Side-chain replacements in a minibinder against exoenzyme S

The target was the mART core domain of secreted exoenzyme S from Pseudomonas aeruginosa.

Target sequence: DGLVKRFGADAEKYLGRQPGGIHSDAEVMALGLYTGIHYADLNRALRQGQELDAGQKLIDQGMSAAFEKSGQAEQVVKTFRGTRGGDAFNAVEEGKVGHDDGYLSTSLNPGVARSFGQGTISTVFGRSGIDVSGISNYKNEKEILYNKETDMRVLLSASDEQGVTRRVLEEAALGE

Starting binder: SISPYLVDKFFEFLEKIDTLEDSREYVEIIKDARAANSDRLLAELMAAFAPIYARRRAARRAARGEPR

The predicted pose of the binder on its target:
């Protein structure tokens, strides 16, 4: 509703993409818009503590609702994430829990993850990610998306042969 | 500090491990090797882990395919 008013056809193009799913139209459109072009400015604002503009608030609200509804997968899912430089977990000691203030995009495909950057490459274990490949226009990215502020324990950080920071993260809830 | 070459090989294998439980166990071997500051220990522990993991994976696959 608000997403259609603010984004028009750009939001509406995602309607109907989640067959038999539990997510509302607003949730599907928010996930779709995020996976398009809106992830960059939204995540920057969240990570920098900036006030979200009206469109960003609508996307953030829809995404938050989508995660609240999705729950946990029965099996732990292993995904990969690449960033050009460091990430939020640089400041987190091994064994400790931290989080990214923004939404955390990962891929089932490690090659795709590396294509986003090789300053840091993380292996991520979790159960609360949403498989957005059915919604995204970029289905080959095999994206599994994690909610903003999802608590992750840093199991390992190390430098590999190419000087890349390699990290293993797991959702903190899994360590219970 | 541990050799970056061994770190690279460590992560190559970690990508193949299919459960959180095995991943945690495997991660602990590099921490042990770093505490000992020993590339030799890391290489030995990685080599010892591989056949144990292979047996566990085979057992899980057999159990998953077992009919009721």
């Amino acid at each position: 509703d608000g997403l259609v008013k603010r984004f028009g056809a750009d939001a509406e193009k995602y309607l109907g993409r989640q067959p038999g799913g539990i997510h509302s139209d607003a949730e599907v459109m928010a996930l779709g818009l995020y996976t398009g072009i809106h992830y960059a400015d939204l995540n920057r604002a969240l990570r920098q503590g900036q006030e979200l503009d009206a469109g960003q608030k609508l996307i953030d609200q829809g995404m938050s609702a989508a995660f609240e509804k999705s729950g946990q997968a029965e099996q732990v899912v292993k995904t990969f994430r690449g960033t050009r430089g460091g990430d939020a977990f640089n400041a987190v000691e091994e064994g400790k829990v931290g989080h990214d203030d923004g939404y955390l995009s990962t891929s089932l495909n490690p090659g795709v993850a590396r294509s986003f950057g090789q300053g840091t490459i993380s292996t991520v274990f979790g159960r609360s990610g949403i498989d957005v490949s059915g919604i995204s226009n970029y289905k080959n990215e095999k994206e599994i998306l994690y909610n903003k502020e999802t608590d992750m324990r840093v199991l390992l950080s190390a430098s590999d042969e190419q000087g890349v920071t390699r990290r293993v993260l797991e959702e903190a809830a899994l360590g219970e | 500090s541990i050799s970056p070459y061994l770190v690279d090989k460590f992560f190559e294998f970690l990508e193949k491990i299919d459960t959180l439980e095995d991943s945690r166990e495997y991660v602990e071997i590099i921490k042990d090797a770093r505490a000992a500051n020993s590339d030799r220990l890391l290489a030995e522990l990685m080599a010892a882990f591989a056949p144990i993991y292979a047996r566990r994976r085979a057992a899980r696959r057999a159990a998953r395919g077992e009919p009721r």

All structures and outcomes here were computer predictions, and none was measured in a laboratory.

The first variant changed binder Phe10 to Ile and Glu15 to Asp. Phe10 had rested on target Leu156, while Glu15 formed salt bridges with target Arg114 and Arg166. This binder was expected to bind about as avidly as the start, which remained the working design. Both shorter side chains lost those contacts, but binder Asp8 paired with Arg166, perhaps compensating.

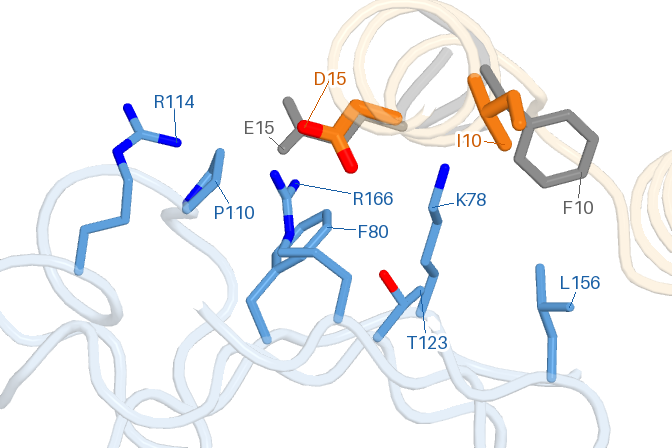
Phe10 to Ile and Glu15 to Asp, with old side chains gray, new ones orange, and target residues, including Arg114, Leu156 and Arg166, blue. Throughout, dashed lines are the polar contacts of just the one model drawn; only those that persist from model to model count as bonds in the text.

The second variant combined Phe11 to Trp, Ile17 to Trp, Lys31 to Tyr and Arg34 to Leu. On the target, Phe11 had touched Leu156 and Arg166, Ile17 and Lys31 had hydrogen-bonded to Lys78 and Leu155 respectively, and Arg34 had paired with Glu94. It was predicted to perform far worse than the working design. No reliable binding arrangement emerged, so contacts could not explain why.

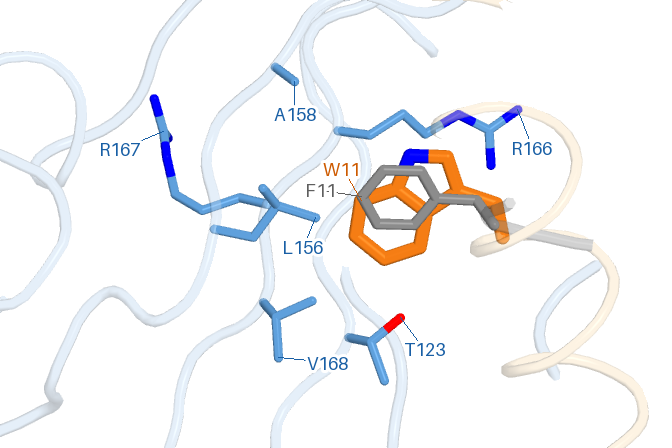
Phe11 to Trp, with target Leu156, Arg166 and Val168.

Next came Tyr5 to Lys, Asp8 to Ser, Ile30 to Phe and Lys31 to Leu. Tyr5 and Asp8 had lain against target Glu161, Ile30 against Leu156, and Lys31 had bonded to the Leu155 backbone. These replacements boosted predicted binding and were carried forward. Ser8 hydrogen-bonded to Glu161 and Phe30 reached target Ala158 as well as Leu156, while Lys5 and Leu31 made little contact. Removing a negative charge beside the target's acidic Asp160 and Glu161 plausibly helped, as might the broader packing.

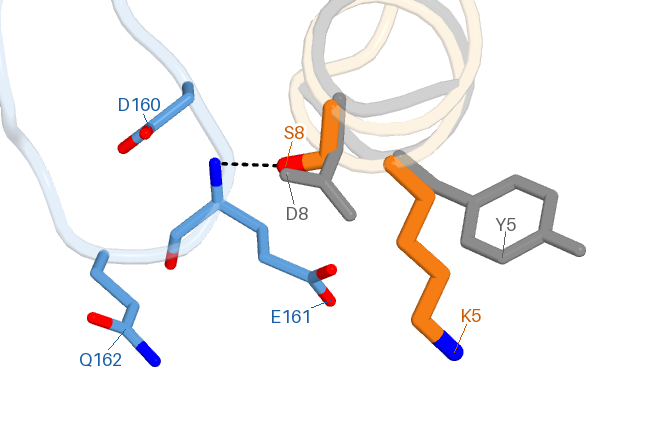
Asp8 to Ser and Tyr5 to Lys, with target Asp160 and Glu161.

The fourth variant carried Phe11 to Glu, Glu15 to Trp, Leu20 to Phe and Arg34 to Thr. Phe11 and Leu20 had covered hydrophobic target residues, including Val168 and Phe125, while Glu15 and Arg34 held salt bridges. The computed verdict was a probably far worse binder. It could not be placed reliably on the target, leaving the cause unresolved.

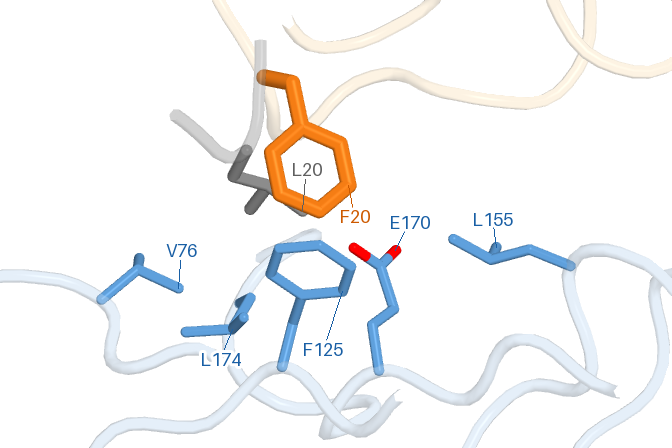
Leu20 to Phe, with target Val76, Phe125 and Leu174.

The binder was then changed by Ser23 to Leu, Leu31 to Asn and Arg34 to Tyr. Ser23 had touched target Phe125, Leu31 had been peripheral, and Arg34 had held target Glu94 and the Ser157 backbone. What followed for predicted binding was a large impairment. Leu23 added contact with target Lys78, but Tyr34 only grazed Glu94, suggesting that the lost polar links mattered.

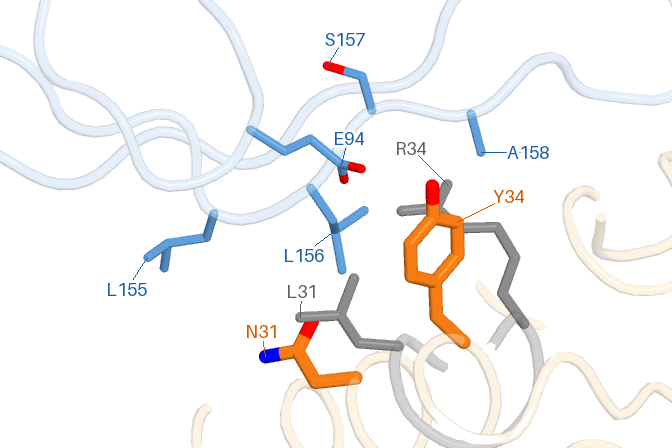
Arg34 to Tyr and Leu31 to Asn, with target Glu94 and Ser157.

The sixth variant introduced Pro4 to Arg, Val7 to Ser, Phe10 to Met and Leu31 to Phe. Pro4 and Val7 had lined target residues Ala158 through Glu161, Phe10 had met Leu156, and Leu31 had skimmed it. Calculations indicated that the set strongly disfavored complex formation. Phe31 gained packing, but the other three hardly engaged, and binder Leu6 took over Val7's contacts. The first helix had apparently shifted.

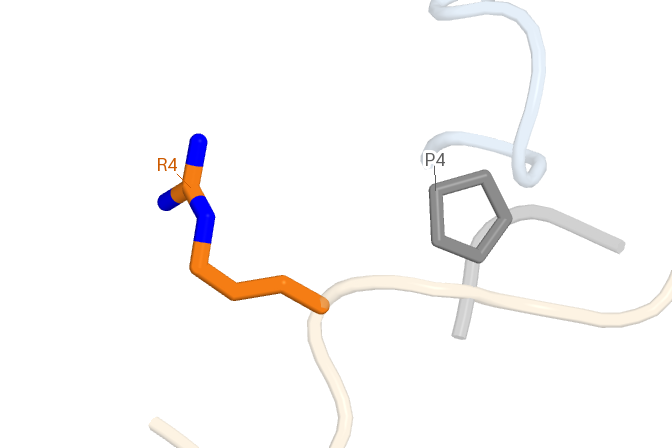
Pro4 to Arg, with the old binder overlaid on the new pose.

Val27 to Ile and Arg34 to Gln followed. Val27 had sat against target Leu155, Leu156 and Val168, with Arg34 bridging to Glu94. This binder was expected to bind about as avidly as the working design and was not kept. Ile27 met target Phe125 instead, and Gln34 hydrogen-bonded to Glu94, so a neutral polar partner may have sufficed there.

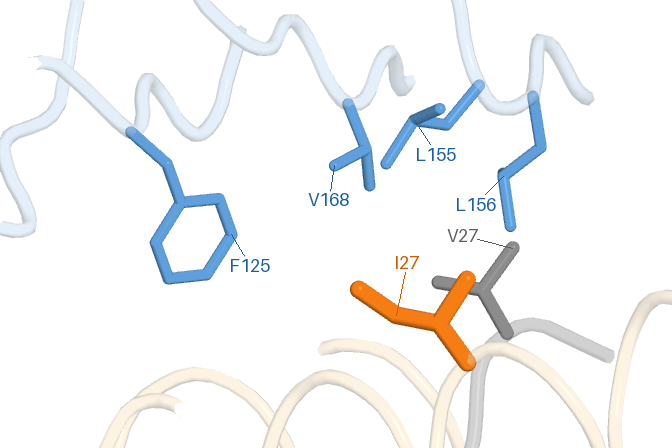
Val27 to Ile, with target Phe125, Leu156 and Val168.

The eighth variant changed Lys5 to Tyr and Ser23 to Tyr. Lys5 had scarcely reached target Glu161, and Ser23 had touched Phe125. It performed better in the prediction and became the working design. Tyr5 leaned on Glu161, while Tyr23 lay against Phe125 and hydrogen-bonded to target Glu170. A ring tipped with a hydroxyl probably suited this patch, where hydrophobic surface adjoins an acid.

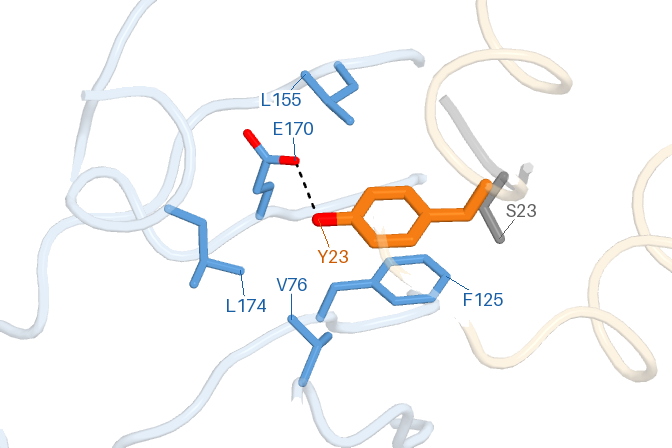
Ser23 to Tyr, with target Phe125 and Glu170.

Next were Pro4 to His, Glu15 to Thr, Lys16 to Gln and Phe30 to Tyr. Their target partners had included, respectively, Glu161, Arg114, Lys78 (faintly) and Leu156. The replacements left predicted binding essentially unaltered and were not retained. The Arg114 salt bridge disappeared, but His4 and Thr15 kept backbone hydrogen bonds to Glu161 and Lys78. Such bonds need no particular side chain, which may explain the tolerance.

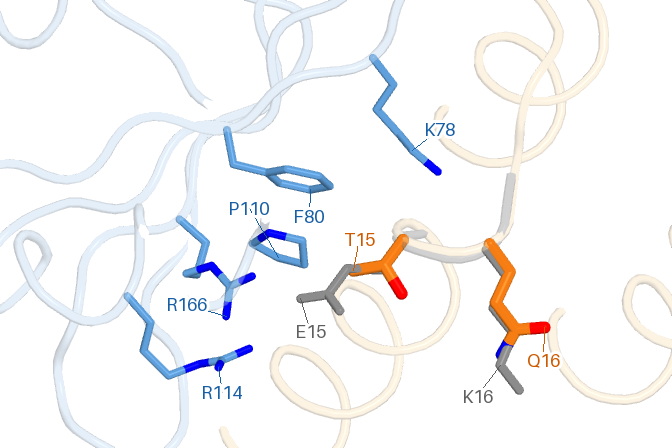
Glu15 to Thr and Lys16 to Gln, with target Lys78, Phe80 and Arg114.

The tenth variant combined Pro4 to Arg, Tyr5 to Arg, Ser8 to His and Phe11 to Tyr. The first three had contacted target Glu161, and Phe11 had covered Leu156, Arg166 and Val168. The prediction marked it as probably a much worse binder. His8 lost serine's hydrogen bond to the Glu161 backbone, yet Arg4 and Tyr11 added contacts, so the contacts did not readily explain so large a drop.

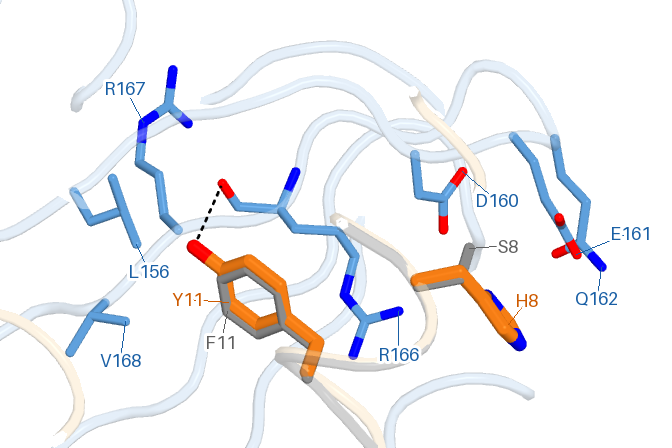
Phe11 to Tyr and Ser8 to His, with target Leu156, Glu161 and Arg166.

The binder next received Tyr5 to Lys, Leu20 to Tyr and Tyr23 to Ser. On the target, Tyr5 had touched Glu161, Leu20 had met Val76, and Tyr23 had engaged Phe125 and Glu170. The result was a slight enhancement of predicted binding, making this the working design. Tyr20 took over the Glu170 hydrogen bond while contacting target Val76, Phe125 and Leu174, perhaps fitting the patch more fully. This design differed from the third variant only by Tyr20, isolating its advantage over leucine.

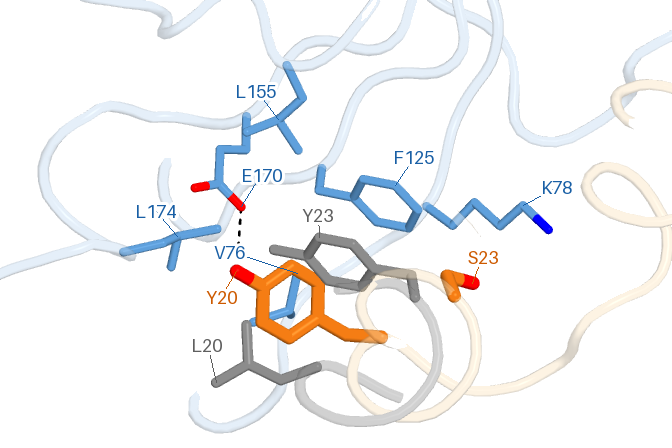
Leu20 to Tyr and Tyr23 to Ser, with target Val76, Phe125 and Glu170.

The twelfth variant carried Lys5 to Arg, Ser8 to Val, Leu14 to Trp and Glu15 to Arg. Lys5 had grazed target Glu161 and Ser8 had hydrogen-bonded to it. The backbones of Leu14 and Glu15 had held target Lys78, with Glu15 also bridging to Arg114. Calculations indicated that these replacements disfavored complex formation. Trp14 gained packing, but Val8 lost serine's hydrogen bonds and Arg15 faced the like-charged Arg114. Those costs probably outweighed the gain.

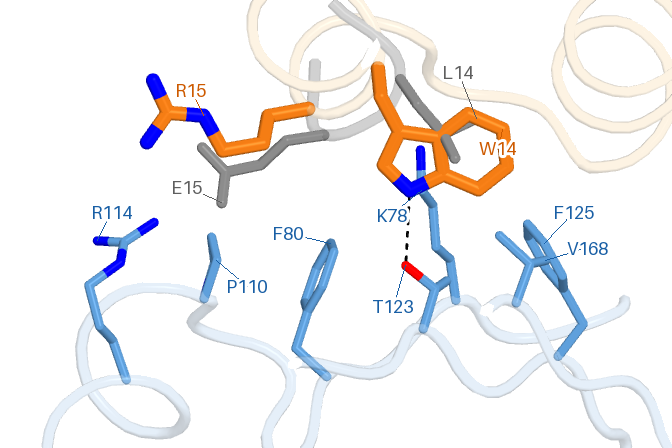
Leu14 to Trp and Glu15 to Arg, with target Lys78, Arg114 and Phe125.

Ser8 to Asn and Tyr20 to Asp came next. Ser8 had bonded to target Glu161, and Tyr20 to Glu170. This binder was expected to bind far less avidly than the working design. Asn8 kept its predecessor's bonds, but Asp20 turned to the target backbone at Val77 and Lys78, and binder Pro4 and Glu15 lost their backbone hydrogen bonds. An acid near Glu170 and its hydrophobic neighbours may have displaced the binder.

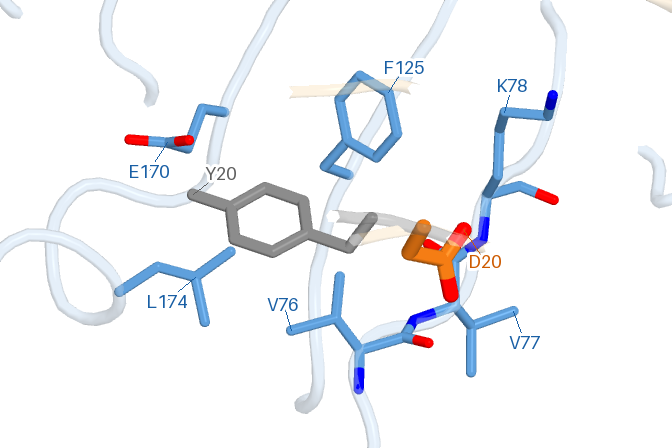
Tyr20 to Asp, with target Val77, Lys78 and Glu170.

The fourteenth variant changed Lys5 to Asp, Phe11 to Asp and Arg24 to Met. On the target, Lys5 had brushed Glu161, Phe11 had covered Leu156, Arg166 and Val168, and Arg24 had paired with Glu170. It was predicted to perform on par with the working design and was not adopted. Asp11 formed a salt bridge with Arg166 and Met24 lay against target Phe125 and Leu155, possibly offsetting the lost contacts.

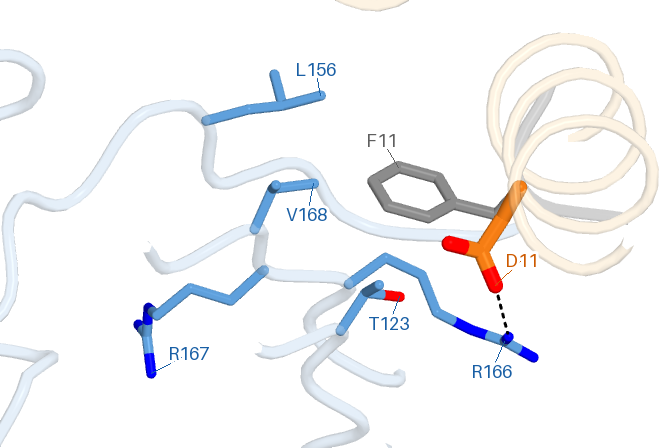
Phe11 to Asp, with target Leu156, Arg166 and Val168.

The best design overall was the eleventh variant, which carried Lys5, Ser8, Tyr20, Phe30 and Leu31. Its interface was confidently modelled, and its predicted binding was far better than that of the start.

Final binder: SISPKLVSKFFEFLEKIDTYEDSREYVEIFLDARAANSDRLLAELMAAFAPIYARRRAARRAARGEPR

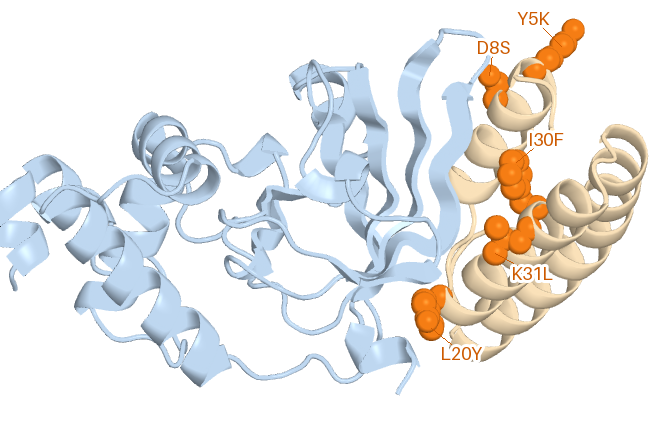
The final complex, with the target pale blue, the binder pale orange and side chains differing from the start as orange spheres.

On the binder's first helix, the predictions favored Pro4 and Val7 beside target Asp160, and a small, uncharged hydrogen-bonding serine at position 8 against Glu161. Backbone bonds from binder positions 14, 15 and 17 held target Lys78. On the second helix, they favored tyrosine at 20 for target Phe125 and Glu170, and arginine or glutamine at 34 for Glu94. Hydrophobic side chains at binder positions 10, 11, 27 and 30 covered target Leu156, though each tolerated some change. Disfavored variants included those with arginine at 4 or 15, aspartate at 20, larger replacements for Ser8, or leucine, threonine or tyrosine at 34. Each of these came with other replacements, so the individual warnings remained inferences.